User: The target is the transposase (putative) YhgA-like domain-containing protein from Lachnoclostridium.

Target sequence: MDLINTEEYPQADRQYKDRLFRFIFQRPADLLDLYNAVNGTDYSDPGALECETVMLNINYGHNRALMEKCRRLKEYAIFVATVRENLERPLPLREAVAEAVDTCIENNALRDILLEQKAEVIQMVLETFDQEKYEKAMHQEGYEDGYQDGRRDLLRELIQKKLAKGRSIEAIAGELEVAPETVQELAKQT

Starting minibinder: NEVRFKKVAEDIYALTVAAPEGEFIAIFFLDIKSKKLILLYFVDDDDLSEEIDEKLESALEELKEKVKDIKDEEEIEEFFEEAYEIMEEIFEQ

Structure prediction before any mutation:
Amino acid sequence: MDLINTEEYPQADRQYKDRLFRFIFQRPADLLDLYNAVNGTDYSDPGALECETVMLNINYGHNRALMEKCRRLKEYAIFVATVRENLERPLPLREAVAEAVDTCIENNALRDILLEQKAEVIQMVLETFDQEKYEKAMHQEGYEDGYQDGRRDLLRELIQKKLAKGRSIEAIAGELEVAPETVQELAKQT
Amino acid sequence: NEVRFKKVAEDIYALTVAAPEGEFIAIFFLDIKSKKLILLYFVDDDDLSEEIDEKLESALEELKEKVKDIKDEEEIEEFFEEAYEIMEEIFEQ
């Protein structure tokens, strides 16, 4: 796997964070810890406690009060920041992610999950970037096919109009700058 | 991404919602004993969050009144299905 610029793969950069977040917080105990951190953070308006909206930027350094109360969320943010930092260096993607895993194990961030499921975490990140790379290749092929179909349809319409005005195949080919064989073929496909 | 709610404590349920392309993650926490609804959401793009905040506040006002009438797990499931659909509509722009 080659060097990755996250600006080229913005969907994968967001999607791996989502997949990792859900992989970590699929555990009811961690979800409950997150609820308790949110529920206990601000009591200055009792009327607002029935409905709260909290914007949480998943990058490290945001929502510090919540992250101090929910260690698992802080550890998640540390891992994401470590991966991003490694990807700013000229490292292959697998190495950047593997180093981030080792760094977080050493720093006791997500250590229990990373020790038990290191390969699964690395593979999840790699597959997310590979999926977007594949989807970009398929989208480009679909765009090119649609462009050729659109060009062919426009040419067919122009050819039919010129034939209706009595122009010869050779004249039409010259006017449209296409091969006479192409004009003949498209004239028949009505 | 299948939407499944989870029981995280005796009276506390959670629904995690994620955008198809990873633009947001949202978690509804529902405490059926205290009739409390908390929406926690994560956005990676500050410009989207301002417009989305207004839509989310409107959705929460609507859902808030329905929380009072939830009595059993079937009604919890119905509530979360509606919440999920609202989130999809907000983020499919």
């Amino acid at each position: 796997m080659d060097l990755i610029n996250t600006e080229e793969y913005p969907q994968a950069d967001r999607q791996y964070k989502d997949r990792l977040f859900r992989f970590i917080f699929q555990r009811p105990a961690d979800l409950l810890d997150l609820y308790n951190a949110v529920n206990g953070t601000d009591y200055s308006d009792p009327g607002a406690l029935e409905c709260e909206t909290v914007m949480l930027n998943i990058n490290y350094g945001h929502n510090r009060a919540l992250m101090e109360k929910c260690r698992r969320l802080k550890e998640y943010a540390i891992f994401v920041a470590t991966v991003r930092e490694n990807l700013e260096r000229p490292l292959p993607l697998r190495e950047a992610v593997a180093e981030a895993v080792d760094t977080c194990i050493e720093n006791n961030a997500l250590r229990d999950i990373l020790l038990e499921q290191k390969a699964e975490v690395i593979q999840m990140v790699l597959e997310t970037f590979d999926q977007e790379k594949y989807e970009k290749a398929m989208h480009q092929e679909g765009y090119e096919d649609g462009y050729q179909d659109g060009r062919r349809d426009l040419l067919r319409e122009l050819i039919q109009k010129k034939l209706a005005k009595g122009r010869s195949i050779e004249a039409i080919a010259g006017e449209l700058e296409v091969a006479p064989e192409t004009v003949q073929e498209l004239a028949k496909q009505t | 991404n299948e939407v499944r709610f989870k029981k995280v404590a005796e009276d506390i349920y959670a629904l995690t919602v994620a955008a198809p392309e990873g633009e947001f993650i949202a978690i509804f926490f529902l405490d059926i004993k205290s009739k409390k609804l908390i929406l926690l959401y994560f956005v990676d793009d500050d410009d989207l969050s301002e417009e989305i905040d207004e839509k989310l506040e409107s959705a929460l006002e609507e859902l808030k009144e329905k929380v009072k009438d939830i009595k059993d797990e079937e009604e919890i499931e119905e509530f979360f299905e509606e919440a999920y659909e609202i989130m999809e509509e907000i983020f499919e722009q």

All structures and outcomes here are computed, not measured.

What does V8I+P20E do?

Model: The binder's Val8, in strand 1, packs against the target's Pro28, Leu31 and Leu32, while loop residue Pro20 grazes the target's Gln15. The variant is expected to be a stronger binder and becomes the running best. Both new residues keep the same partners. Isoleucine may fill the hydrophobic patch better, though neither replacement is tested alone.

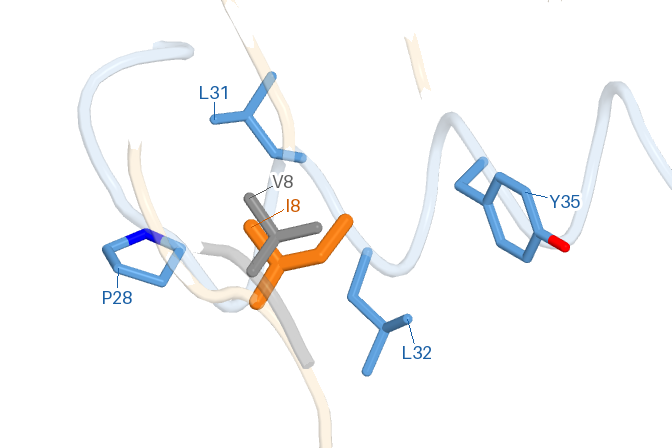
V8I, with the old side chain gray, the new one orange and the target's Pro28, Leu31 and Leu32 blue. In every panel, a dashed line is a polar contact in that particular model; a bond that most other predictions lack is treated as absent in the text.

User: Building on that, what about I12D+F24W?

Model: Ile12, in binder strand 2, rests on the target's Tyr35; Phe24, in a loop, has no steady contact. A much weaker binder is expected. Asp12 hydrogen-bonds to Tyr35 and Trp24 brushes the target's Asp18, but the new bond may not repay partly burying a charge.

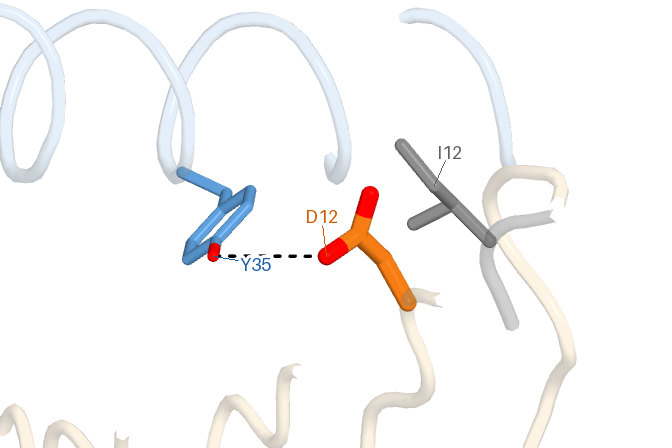
I12D beside the target's Tyr35.

User: And K7R+K64F?

Model: The binder's Lys7 skims the target's Pro28, and Lys64, in helix 1, lies against the target's Cys51. Predicted binding is about unchanged, so the running best stays. Phe64 also reaches the target's Glu50, without evident benefit.

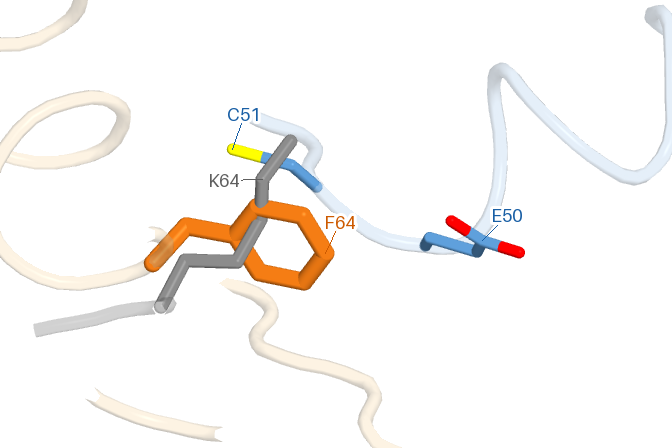
K64F with the target's Glu50 and Cys51.

User: How does L40Q+L56M fare?

Model: Leu40, in binder strand 4, nestles among the target's Leu34, Val38, Val54 and Leu56. The binder's own Leu56 grazes the target's Thr53. This variant is expected to bind far more weakly. Gln40 keeps only Val38, and Met56 has no steady partner. A polar amide probably suits this hydrophobic pocket poorly.

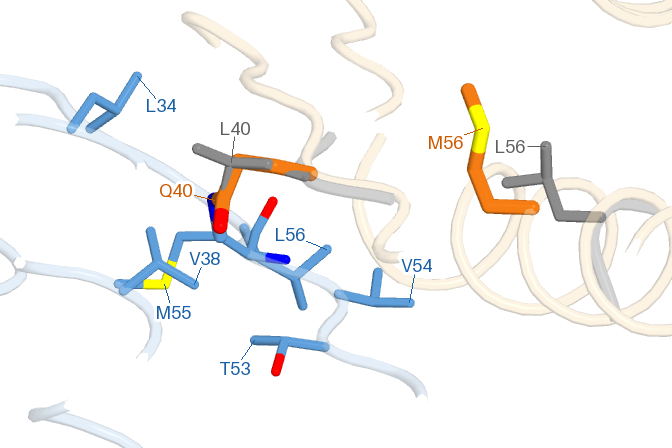
L40Q+L56M with the target's Leu34, Val38, Thr53, Val54 and Leu56.

User: What about A14I+A19N?

Model: The binder's Ala14, in strand 2, and Ala19, in a loop, lightly touch the target's Leu31 and Asp18, respectively. The expectation is a far weaker binder, with no reliable placement on the target. Isoleucine might crowd position 14, but there are no contacts to confirm that.

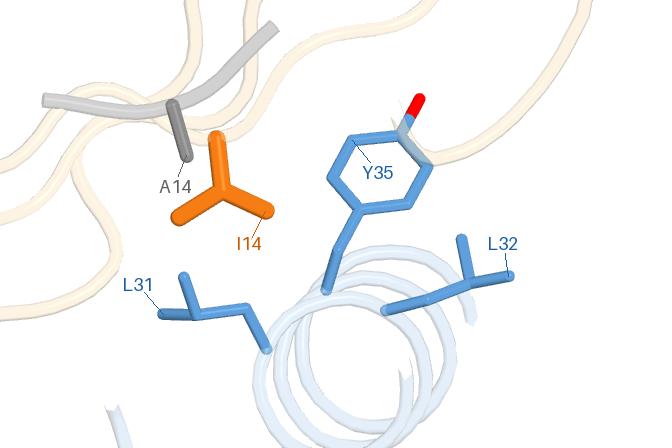
A14I laid onto the earlier design's pose, near the target's Leu31, Leu32 and Tyr35.

User: What happens with F24Y+L40M?

Model: The binder's Phe24 lacks a steady partner, while Leu40 fills the hydrophobic pocket. The pair is expected to give a weaker binder. Tyr24 grazes the target's Asp18. Met40 keeps the target's Leu34 and Val38 but trades Val54 and Leu56 for Ile58, suggesting that shape matters as well as hydrophobicity.

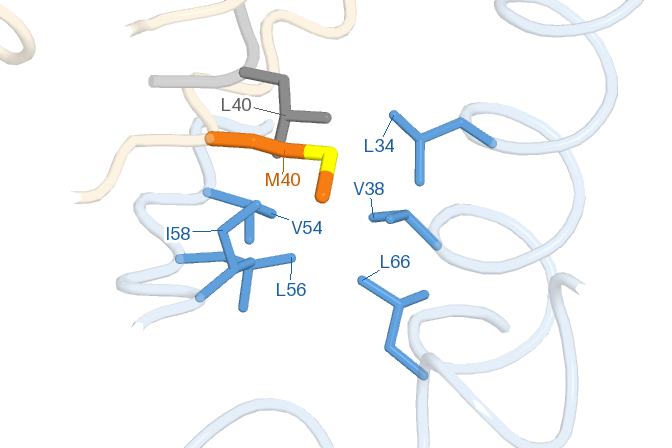
L40M among the target's Leu34, Val38, Val54, Leu56 and Ile58.

User: And F24Y+L37M?

Model: Alongside the same loop replacement, this changes the binder's Leu37, whose strand 4 backbone hydrogen-bonds to that of the target's Glu50. Binding is predicted to be much weaker, and no dependable complex emerges. Methionine could make the same backbone bond, so the cause is unclear.

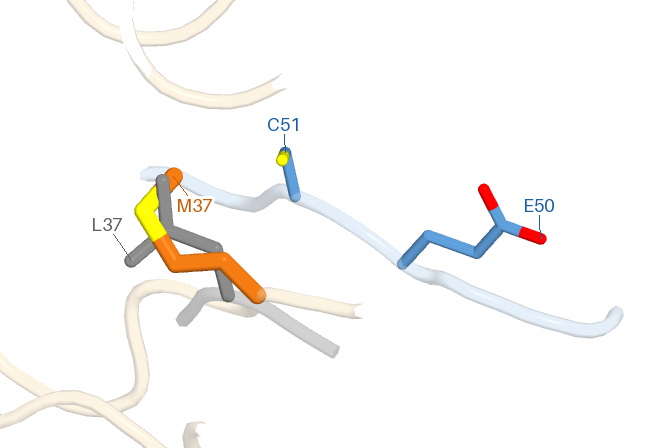
L37M laid onto the earlier design's pose, by the target's Glu50 and Cys51.

User: What does L40H+F42Y do?

Model: The binder's Leu40 occupies its pocket, and nearby Phe42 packs against the target's Phe21, Leu56 and Ile58. A far weaker binder is expected, with no trustworthy binding position. Both replacements bring polar groups into hydrophobic surroundings, a plausible cost.

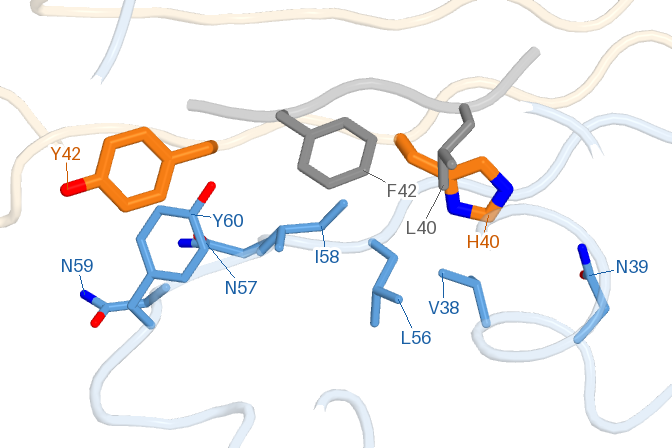
L40H+F42Y with the target's Val38, Leu56 and Ile58.

User: How about I25L+L39I?

Model: Ile25, in binder strand 3, contacts the target's Asp18 and Phe21; Leu39, in strand 4, shares a backbone hydrogen bond with the target's Glu52. Expected to be a stronger binder, this variant becomes the running best. Leu25 additionally reaches the target's Arg22. Ile39 packs against the target's Thr53 and adds a backbone bond to Val54. Leucine may fit the target helix better, and beta-branched isoleucine may steady the paired strands, but their shares cannot be separated.

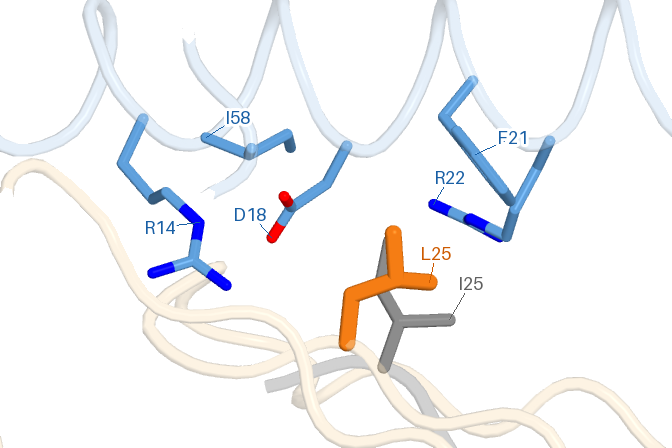
I25L with the target's Asp18, Phe21 and Arg22.

User: From there, what does D31N+Y41M do?

Model: Asp31, in binder strand 3, brushes the target's Tyr35. Tyr41, in strand 4, covers the target's Met55 and makes backbone bonds to Val54 and Leu56. The result is expected to be a weaker binder. Both positions keep their partners, though the binder's Leu25 loses the target's Arg22. Methionine may cover Met55 less well than a flat ring.

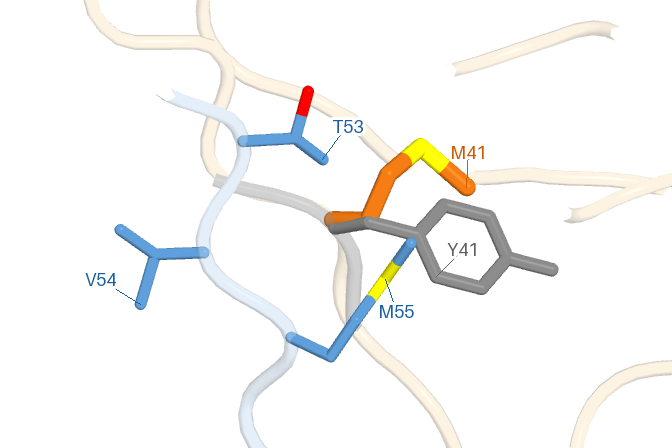
Y41M with the target's Thr53, Val54 and Met55.

User: And I38Y+L48F?

Model: Ile38, in binder strand 4, packs against the target's Tyr35, Val38, Asn39 and Glu52, and loop residue Leu48 against the target's Met55. Weaker binding is predicted. Tyr38 gains a hydrogen bond to Asn39 but loses Glu52, and Phe48 leaves Met55. The rings may fit less well than the branched chains.

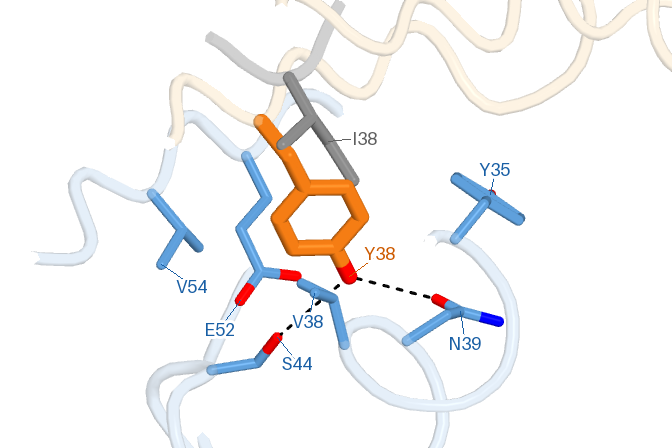
I38Y with the target's Tyr35, Val38, Asn39 and Glu52.

User: What about I12L+K36Q?

Model: The binder's Ile12 rests on the target's Tyr35. Lys36, in strand 4, hydrogen-bonds to the target's Asn39 and lies along Leu49 and Glu50. This variant is expected to be a weaker binder. Leu12 keeps Tyr35, whereas Gln36 swaps all three partners for a hydrogen bond to that tyrosine. Lysine's reach and charge may suit this acidic neighborhood better.

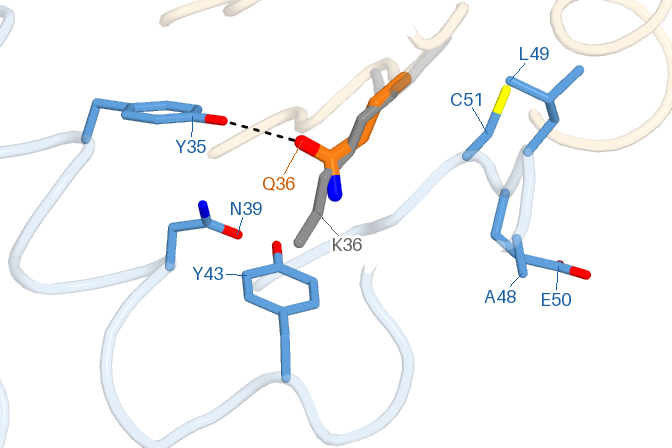
K36Q with the target's Tyr35, Asn39, Leu49 and Glu50.

User: How does I27V+K64L fare?

Model: Ile27, in binder strand 3, bridges the target's Phe21 and Leu31, while Lys64 touches the target's Cys51. The prediction is a weaker binder. Leu64 retains Cys51, but Val27 loses Leu31, probably because it is one carbon smaller.

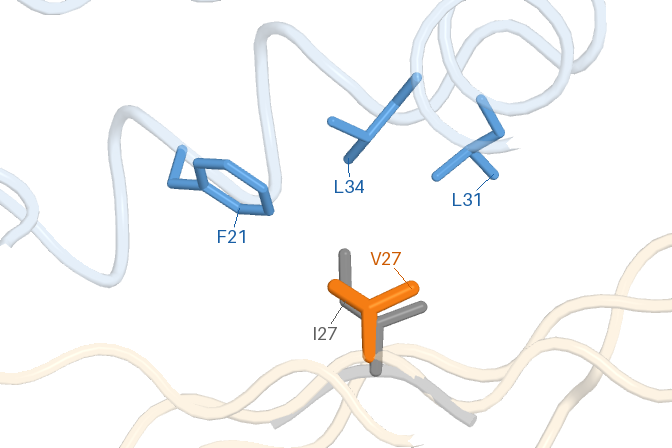
I27V with the target's Phe21, Leu31 and Leu34.

User: What happens with D31Y+D44R?

Model: The binder's Asp31 grazes the target's Tyr35. Asp44, ending strand 4, forms a salt bridge with the target's Lys17, hydrogen-bonds to Asn59 and packs against Arg14, although Asp13 is close. A much weaker binder is expected, and its placement is unreliable. Arginine would plausibly be repelled by Lys17 and Arg14, though Tyr31 may contribute.

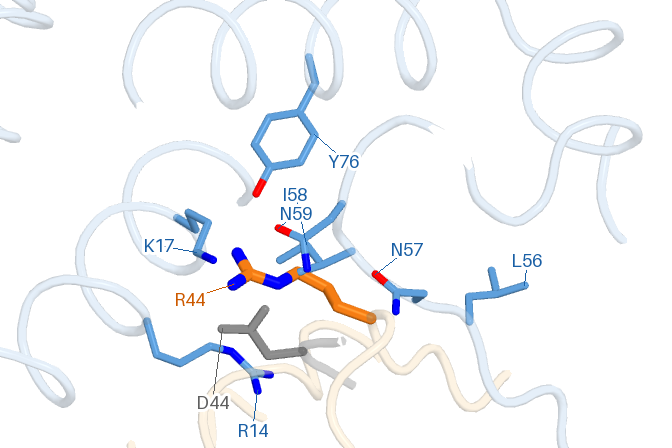
D44R laid onto the earlier design's pose, near the target's Arg14, Lys17 and Asn59.

User: And E23L+L25F?

Model: Glu23, in a binder loop, skims the target's Gln11 and Arg14; Leu25 contacts the target's Asp18, Phe21 and Arg22. Together the replacements are expected to weaken binding. Leu23 finds no steady partner, and Phe25, like the original isoleucine, misses Arg22. That hints at a preference for leucine's shape.

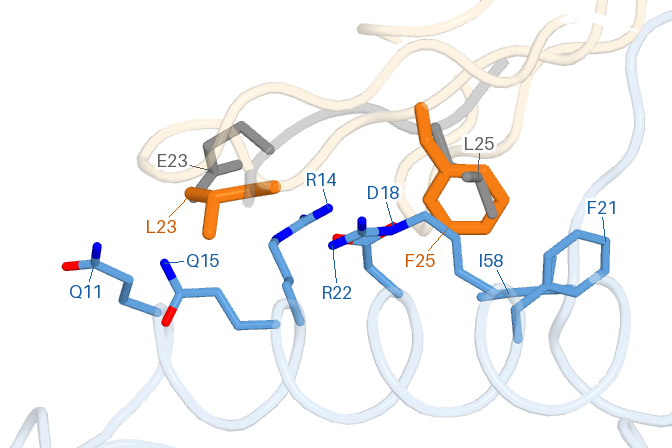
E23L+L25F with the target's Gln11, Arg14, Asp18, Phe21 and Arg22.

User: What does L37A+L60Q do?

Model: The binder's Leu37 and helix residue Leu60 both pack against the target's Cys51; Leu37 also bonds to the backbone of Glu52, which Leu60 touches. The variant is expected to be a weaker binder. Ala37 adds a backbone bond to the target's Glu50, and Gln60 hydrogen-bonds to Cys51 and Thr53, but the binder's Lys64 leaves Cys51. The added bonds may not offset the lost hydrophobic cover.

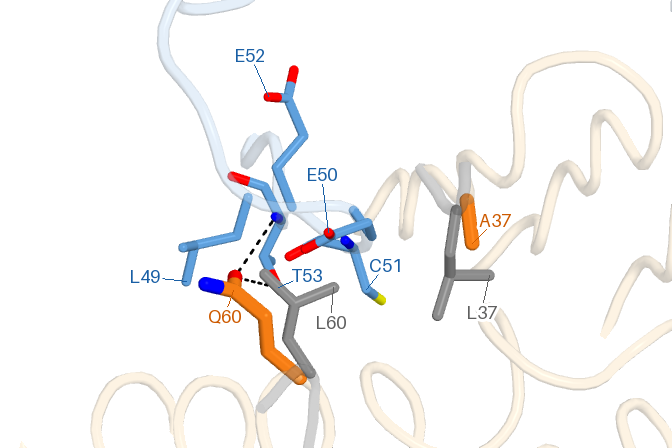
L37A+L60Q with the target's Glu50, Cys51, Glu52 and Thr53.

User: How about I8V+D31A?

Model: The binder's Ile8 sits on the target's Pro28, Leu31 and Leu32, and Asp31 just reaches the target's Tyr35. A weaker binder is expected. The partners stay the same, so they offer no explanation. The result fits a preference for isoleucine at position 8, but Ala31 could be responsible.

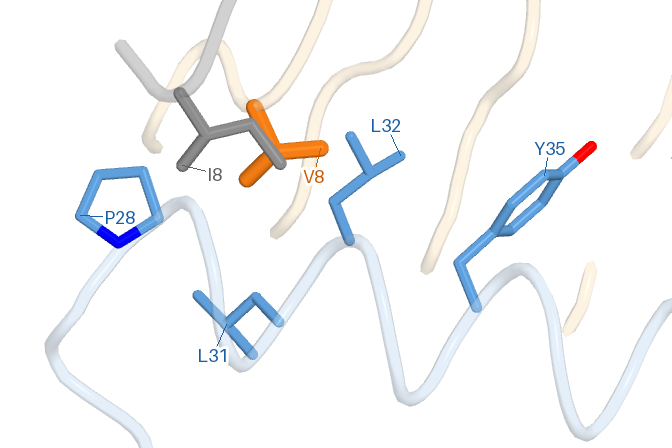
I8V with the target's Pro28, Leu31 and Leu32.

User: And A14P+A18G?

Model: In binder strand 2, Ala14 grazes the target's Leu31 and Ala18 packs against the target's Arg22. This pair is predicted to bind more weakly. Pro14 packs against Leu31 and Gly18 makes a backbone hydrogen bond to Arg22, but the binder's Leu40 loses the target's Val38. Proline and glycine both tend to destabilize strands, which may outweigh the gains.

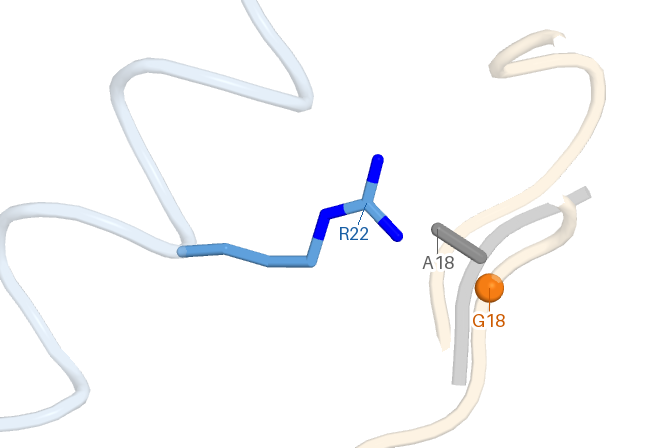
A18G beside the target's Arg22.

User: Which design is best overall, and what does this target want?

Model: The best carries V8I+P20E+I25L+L39I. It is expected to be a much stronger binder than the start, and its interface is modelled with confidence.

Final sequence: NEVRFKKIAEDIYALTVAAEEGEFLAIFFLDIKSKKLIILYFVDDDDLSEEIDEKLESALEELKEKVKDIKDEEEIEEFFEEAYEIMEEIFEQ

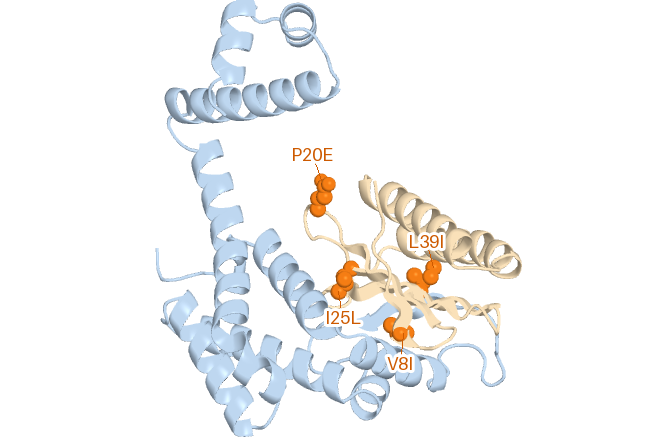
The final complex, with the target pale blue, the binder pale orange and side chains that differ from the start as orange spheres.

The predictions favor a binder whose strand 4, from position 37 to 43, pairs with the target's backbone from Glu52 to Ile58. Along it they favor branched hydrophobic side chains at 37 through 40, especially leucine at 40, then tyrosine at 41 over the target's Met55 and phenylalanine at 42 against its Phe21, Leu56 and Ile58.

The binder's Ile8, Ile12, Leu25, Ile27 and Phe29 cover the target's helical surface from Asp18 to Tyr35, and Leu60 covers its Cys51. At the edges, the favored design keeps Lys36 by the target's Asn39 and Glu50, and Asp44 and Asp45 in salt bridges with its Lys17 and Arg84.

The predictions disfavor polar groups at hydrophobic binder positions 12, 40, 42 and 60, larger rings at 25, 38 and 48, a smaller side chain at 27, positive charge at 44, and proline or glycine in strand 2. Extra hydrogen bonds do not appear to make up for poorer packing. Since every variant changes two residues, these preferences remain inferences.